Reading an Antibody Interface on a TusA-Family Sulfurtransferase

A binder for this site has to solve two chemical problems at once. One part of the surface is a loop that offers a phenylalanine, a cysteine and a proline, with a methionine and an isoleucine on the helix that follows: greasy, uneven and short of charge. Along the same helix runs a row of lysines, whose long, flexible, positive side chains can be met by acids or covered by rings. Beyond the loop lie an aspartate and an arginine. The target is a sulfurtransferase TusA family protein from Actinomycetes; proteins of this family carry sulfur on a conserved cysteine. The binder is an antibody Fv. Every structure here is a computer model, and every binding effect is a prediction drawn from such models, not a measurement.

Target sequence: MADVVIDCLGEFCPMPVIKLNKAVEKAAPGTTIEILSDDEGSKVDIPVWCRMRGQELVSQEARDGGWAFVVKVA

Starting design, heavy and light chains: VH: EVQLVESGGGLVQPGGSLRLSCAASGFTFINDLMSWVRQAPGKGLEWVASIYPSRQTSDYADSVKGRFTISADTSKNTAYLQMNSLRAEDTAVYYCARLDVDDEALDLWGQGTLVTVSS VL: DIQMTQSPSSLSASVGDRVTITCRASQDIDDFLAWYQQKPGKAPKLLIYSADKLQSGVPSRFSGSGSGTDFTLTISSLQPEDFATYYCQQYDSQRFTFGQGTKVEIK

Numbering runs sequentially along each chain. In the starting model, heavy-chain Leu33 and Tyr52 cover the target's Pro14, while heavy-chain Thr57 and Asp59 sit against its Phe12. Heavy-chain Arg55 pairs with the target's Asp45, and heavy-chain Asp102 with its Arg53. Light-chain Asp31, Phe32, Ser50 and Asp92 face the lysines. This design is the first current lead.

The first design carries light-chain D30E/D31Y/S50R, in CDR-L1 and CDR-L2. It is predicted to bind much worse than the current lead. Asp31 had held the target's Lys22 through a backbone hydrogen bond and formed salt bridges with Lys22 and Lys26; Tyr31 only lies against Lys22. Ser50 gives up its hydrogen bond to Lys22, and Arg50 reaches the target's Glu25 but also sets its positive charge beside Lys22. A likely reason is the loss of negative charge, and the arrival of positive charge, next to lysines. The lead is unchanged.

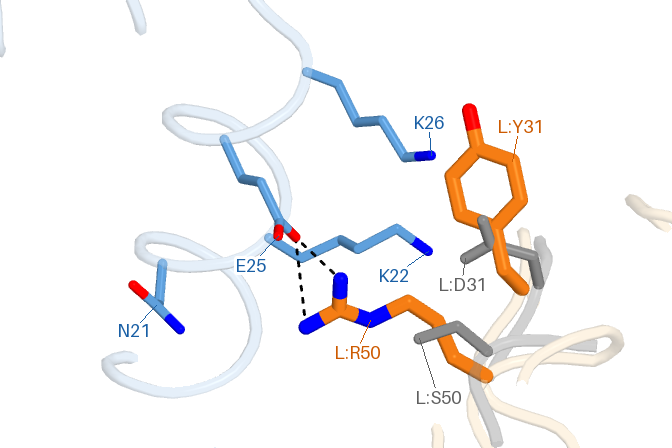
Close-up of light-chain D31Y and S50R near the target's Asn21, Lys22, Glu25 and Lys26, with old side chains gray, new ones orange and the target's residues blue. Throughout, dashed lines are the polar contacts of just the one model drawn; some don't hold up in repeat predictions, and the text doesn't count them.

Next comes heavy-chain L99I in CDR-H3 with light-chain D30L/D31N in CDR-L1. This design is expected to hurt binding badly. In the lead, heavy-chain Leu99 rests on the target's Ile18, and light-chain Asp31 bonds to Lys22 and Lys26. The model does not place the three new side chains reliably, so their contacts cannot be compared. Removing two acids beside lysines may contribute, but the effect of L99I cannot be separated out. The lead stays.

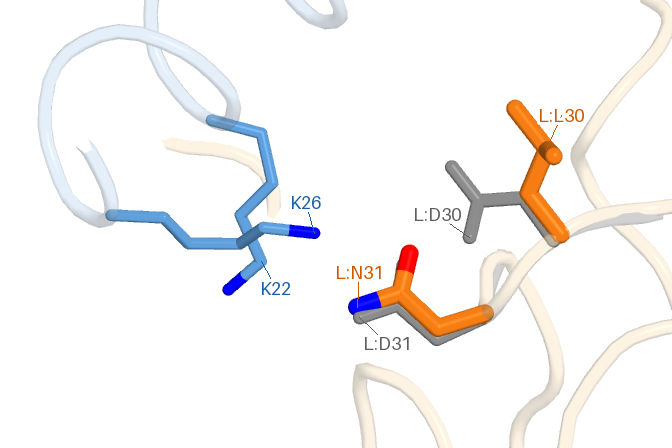
Close-up of light-chain D31N and D30L near the target's Lys22 and Lys26.

Another design joins heavy-chain Y52V, in CDR-H2, to light-chain D31P/S50T. It is a poorer predicted binder than the current lead. Tyr52 had covered the target's Cys13 and Pro14; Val52 touches Phe12 and Cys13 instead. On the light chain, Pro31 keeps only a slight contact with Lys22, without the salt bridges of Asp31, and Thr50 leans on Lys22 where Ser50 had hydrogen-bonded to it. Weaker pairing with the lysines is a plausible cause, though the smaller side chain at heavy-chain 52 could matter too. The lead is kept.

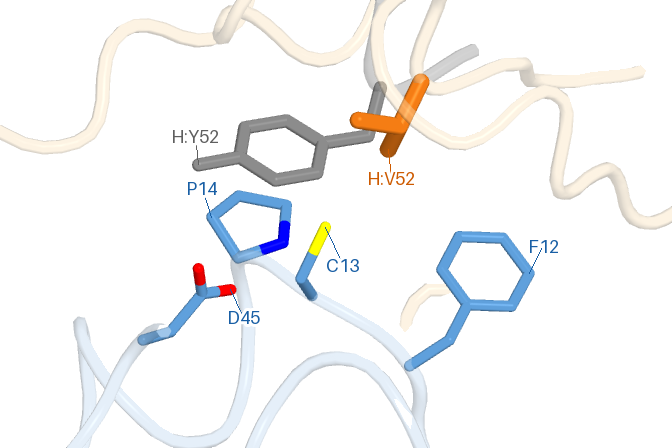
Close-up of heavy-chain Y52V near the target's Phe12, Cys13, Pro14 and Asp45.

Heavy-chain V101L/D102F, in CDR-H3, are then combined with light-chain Q94Y, in CDR-L3. Binding is predicted to be much worse. Yet local contact grows: Leu101 adds the target's Val17 to Pro14 and Ile18, Phe102 spreads over Trp49, Met52 and Arg53 in place of a salt bridge with Arg53, and Tyr94 adds Pro14 to Phe12 and Met15. Heavy-chain Thr57 does lose Phe12, but the contacts as a whole do not account for so large a drop. The lead does not change.

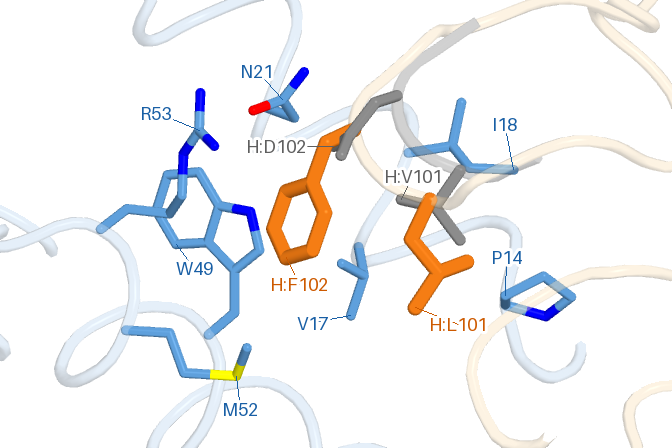
Close-up of heavy-chain V101L and D102F near the target's Pro14, Val17, Ile18, Asn21, Trp49, Met52 and Arg53.

The following design has heavy-chain D102Y with light-chain F32Y/D92Y. It is predicted to bind about as well as the current lead. Tyr102 lies against the target's Arg53 instead of pairing with it by charge. Tyr32 covers Lys19 and Lys22 just as Phe32 did. Tyr92 keeps the backbone hydrogen bond to Lys19 and trades the salt bridge for ring contact. Perhaps aromatic contact with these long side chains makes up for the lost charge pairs. With no gain, the lead remains.

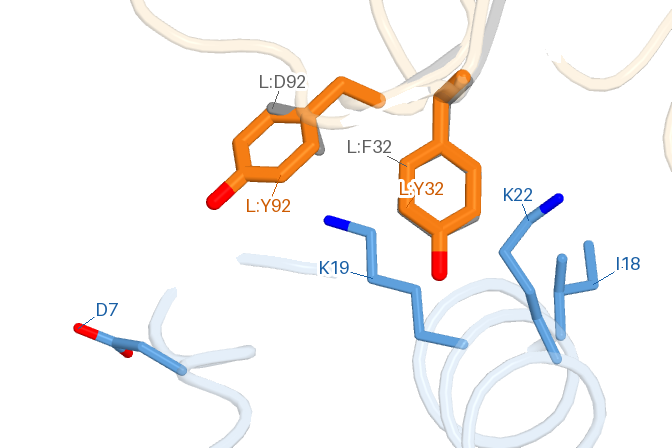
Close-up of light-chain D92Y and F32Y near the target's Asp7, Ile18, Lys19 and Lys22.

Heavy-chain R55Y/D102F/E104D, spread over CDR-H2 and CDR-H3, make up another design. No real change in binding is expected. Arg55 had touched the target's Gly41 and Val44 and formed a salt bridge with Asp45; Tyr55 meets Cys13, Gly41 and Asp45, with a hydrogen bond to the last. Phe102 rests on Arg53. Asp104, shorter than Glu104, loses the salt bridge with Lys22 and only grazes Ile18 and Lys22. Gains and losses may cancel. The lead is retained.

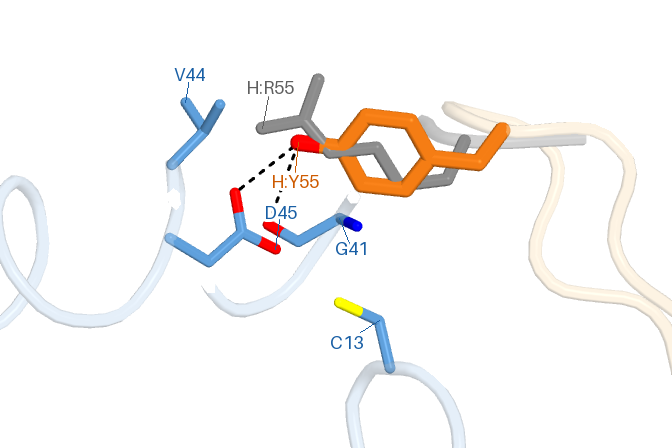
Close-up of heavy-chain R55Y near the target's Cys13, Gly41, Val44 and Asp45.

Three neighbors in CDR-H2 change together in heavy-chain T57I/S58V/D59F. The design is predicted to bind worse. Ile57 moves from the target's Phe12 to Cys13, Val58 loses the light touch Ser58 had on Phe12, and Phe59 stays against Phe12 as Asp59 did. Farther away, heavy-chain Glu104 loses its salt bridge with Lys22, and light-chain Ser50 its hydrogen bond to the same lysine. The greasier trio may thus cost polar contacts elsewhere. The lead stands.

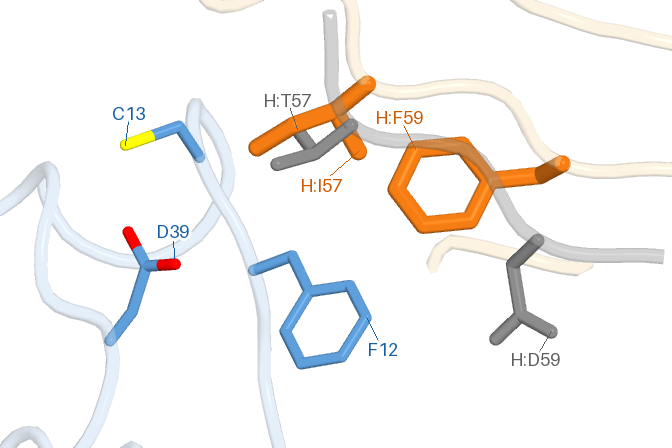
Close-up of heavy-chain T57I and D59F near the target's Phe12, Cys13 and Asp39.

A single mutation follows, heavy-chain S54K in CDR-H2. It is predicted to improve binding and becomes the current lead. Ser54 had no lasting contact with the target; Lys54 forms a salt bridge with the target's Asp45, which Arg55 also engages. Adding a positive charge beside this acid is the likeliest source of the gain. Heavy-chain Tyr52 also reaches Phe12 in this model.

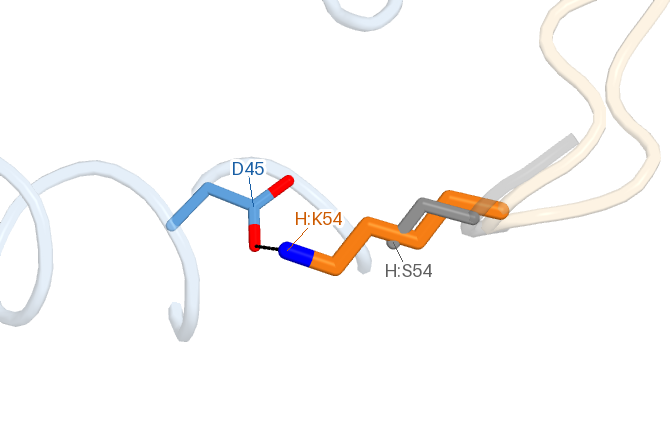
Close-up of heavy-chain S54K near the target's Asp45.

Light-chain F32D, in CDR-L1, is tried alone on the new lead. It is expected to hurt binding. Phe32 had covered the target's Lys19 and Lys22, whereas Asp32 offers a salt bridge with Lys22 only. Light-chain Asp31 already supplies negative charge here, so the broad contact of a ring is probably worth more at this position than another acid. The lead is unaltered.

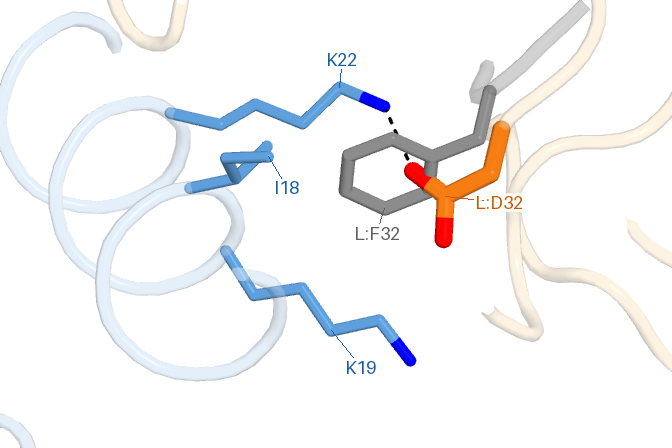
Close-up of light-chain F32D near the target's Ile18, Lys19 and Lys22.

The next design pairs heavy-chain D102G with light-chain D31Y/D92N. Its predicted binding matches that of the current lead. Gly102 gives up the salt bridge with the target's Arg53. Tyr31 loses the charge pairs of Asp31 but lies across both Lys22 and Lys26, and Asn92 keeps the backbone hydrogen bond to Lys19 while its side chain adds another. These polar and aromatic contacts may offset the missing acids. Nothing is carried forward.

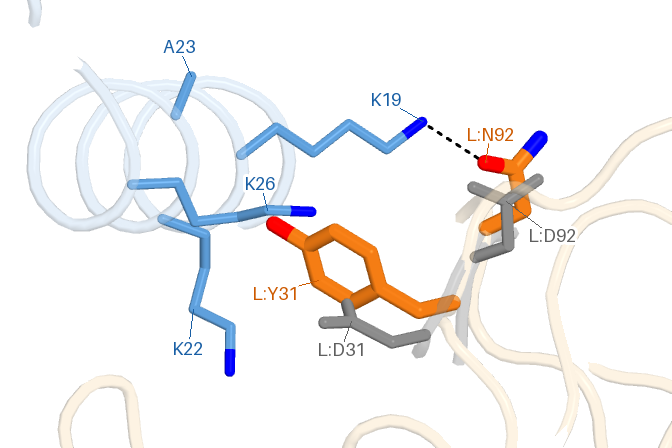
Close-up of light-chain D31Y and D92N near the target's Lys19, Lys22, Ala23 and Lys26.

Heavy-chain D102G returns, now with light-chain D31A/F32S. This design is a far poorer predicted binder. Ala31 hardly meets the target's Lys22 and loses both salt bridges, while Ser32 replaces ring contact with Lys19 and Lys22 by one hydrogen bond to Lys22. Since D102G also appeared in the preceding design without a predicted loss, suspicion falls on the two small light-chain residues, which cover little of the lysines. The model cannot divide the blame between them. The lead holds.

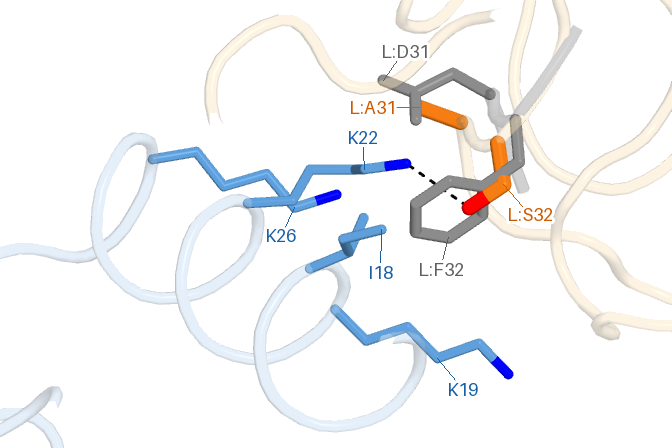
Close-up of light-chain F32S and D31A near the target's Ile18, Lys19, Lys22 and Lys26.

Heavy-chain V101D/E104D, in CDR-H3, are now joined to light-chain F32Y. The design is predicted to bind better and becomes the current lead. Its contacts do not explain why: Asp101 only skims the target's Pro14 and Ile18, Asp104 loses the contact with Ile18 and the salt bridge with Lys22, and Tyr32 repeats the coverage given by Phe32. E104D and F32Y each appeared earlier in designs with no predicted change, which makes V101D an interesting suspect, but it is never tested alone.

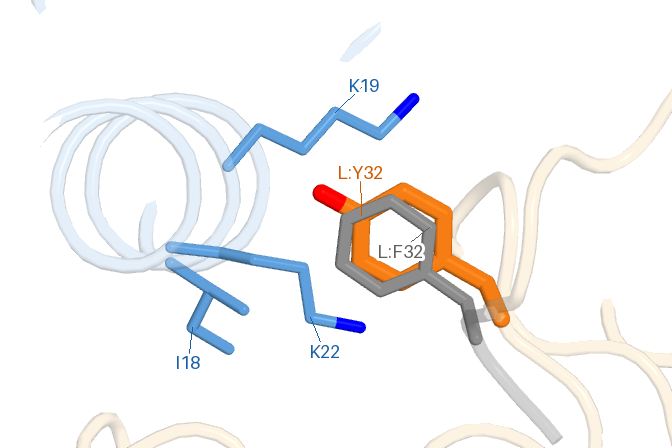
Close-up of light-chain F32Y near the target's Ile18, Lys19 and Lys22.

Light-chain Y91D, in CDR-L3, is made by itself. Binding is predicted to stay about the same. Tyr91 makes only a faint contact with the target's Met15, and so does Asp91. A residue that contributes so little contact can probably change with little effect. The lead is not replaced.

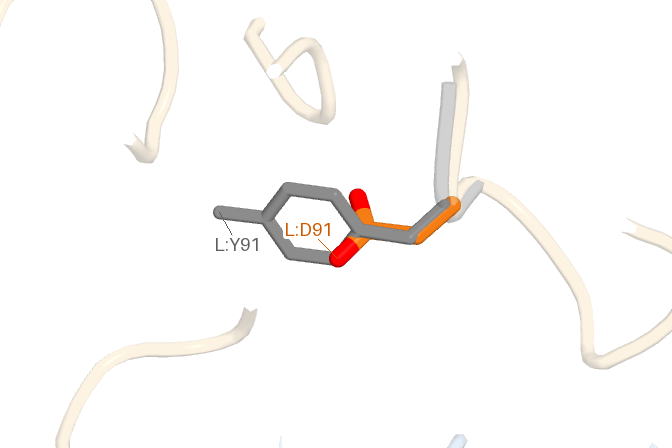
Close-up of light-chain Y91D, with no target residue close enough to be drawn.

The same Y91D then joins light-chain D92Y and heavy-chain R55W. This design is a better predicted binder and takes over as the current lead. Trp55 keeps the target's Gly41 and Val44 covered and replaces the salt bridge with Asp45 by direct contact and a hydrogen bond, while Lys54 still supplies positive charge there. Tyr92 retains the backbone hydrogen bond to Lys19 and lays its ring against that lysine. Because Y91D alone changes little, the gain probably comes from the larger aromatic surface of R55W, D92Y or both.

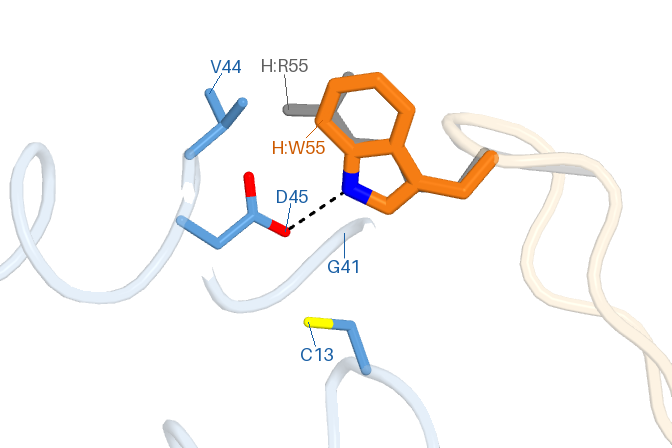
Close-up of heavy-chain R55W near the target's Cys13, Gly41, Val44 and Asp45.

Heavy-chain T57M/S58W/D104E are added to that lead. Binding is predicted to be much worse. Met57 still meets the target's Phe12, and Trp58, for all its size, touches it no more than Ser58 did. Glu104 keeps its salt bridge with Lys22 but loses Ile18 and brings its negative charge near Glu25. Heavy-chain Asp101 also loses Ile18, and light-chain Asp30 loses Lys26. These losses fit the direction of the change, but not clearly its size. The lead is kept.

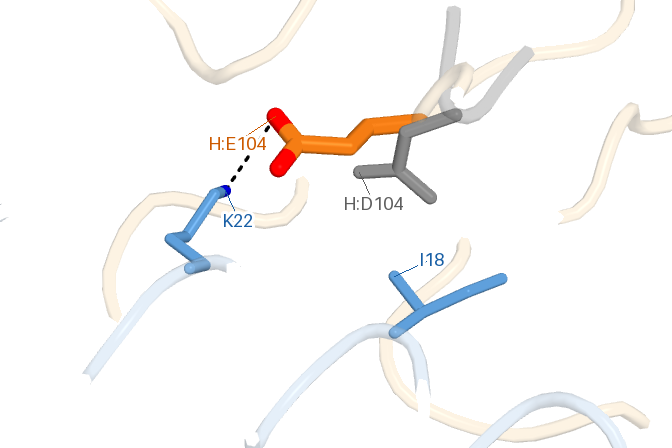
Close-up of heavy-chain D104E near the target's Ile18 and Lys22.

The overall best design therefore carries heavy-chain S54K/R55W/V101D/E104D and light-chain F32Y/Y91D/D92Y, and is predicted to bind far better than the starting design.

Final design, heavy and light chains: VH: EVQLVESGGGLVQPGGSLRLSCAASGFTFINDLMSWVRQAPGKGLEWVASIYPKWQTSDYADSVKGRFTISADTSKNTAYLQMNSLRAEDTAVYYCARLDDDDDALDLWGQGTLVTVSS VL: DIQMTQSPSSLSASVGDRVTITCRASQDIDDYLAWYQQKPGKAPKLLIYSADKLQSGVPSRFSGSGSGTDFTLTISSLQPEDFATYYCQQDYSQRFTFGQGTKVEIK

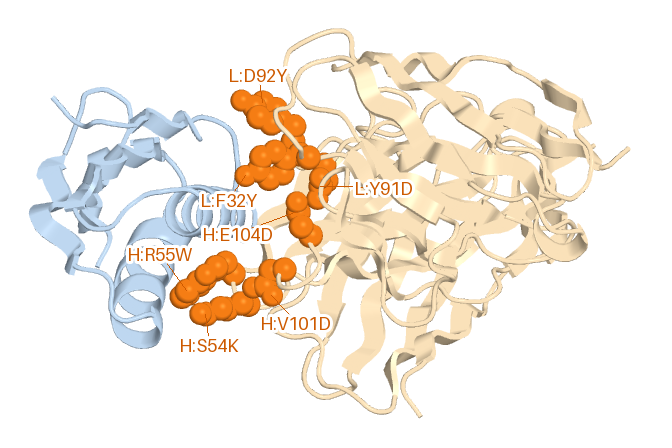
The whole final complex, with the target pale blue, the binder pale orange and the side chains that differ from the start shown as orange spheres.

What does this target want from a binder? Along the lysine row, the predictions favor rings and acids working together. Light-chain 32 needs an aromatic residue: Phe and Tyr serve equally in the contacts, Asp alone hurts, and Ser appears in a much weaker design. Light-chain 31 is best kept as Asp, which pairs with Lys22 and Lys26; Asn, Pro and Ala occur only in weaker designs, and Tyr has a mixed record. Light-chain 92 accepts Asp, Asn or Tyr, all of which keep the backbone bond to Lys19. Ser50 is worth keeping for its hydrogen bond to Lys22, as Arg and Thr there appear only in losing combinations.

Near Asp45, the clearest lesson is a positive charge at heavy-chain 54. Beside it, position 55 suits a large side chain that can cover Gly41 and also engage Asp45, with Trp in the best design. Around Phe12, Cys13 and Pro14, the predictions favor keeping heavy-chain Tyr52 and the small or polar residues at 57 to 59, since both designs with bulkier, greasier groups there fare worse. In CDR-H3, Asp at 101 and 104 belongs to the best design, though neither is proven singly, and position 102 tolerates several replacements. What to avoid is positive charge against the lysines, small residues where a ring should cover them, and the assumption that more contact always means stronger predicted binding.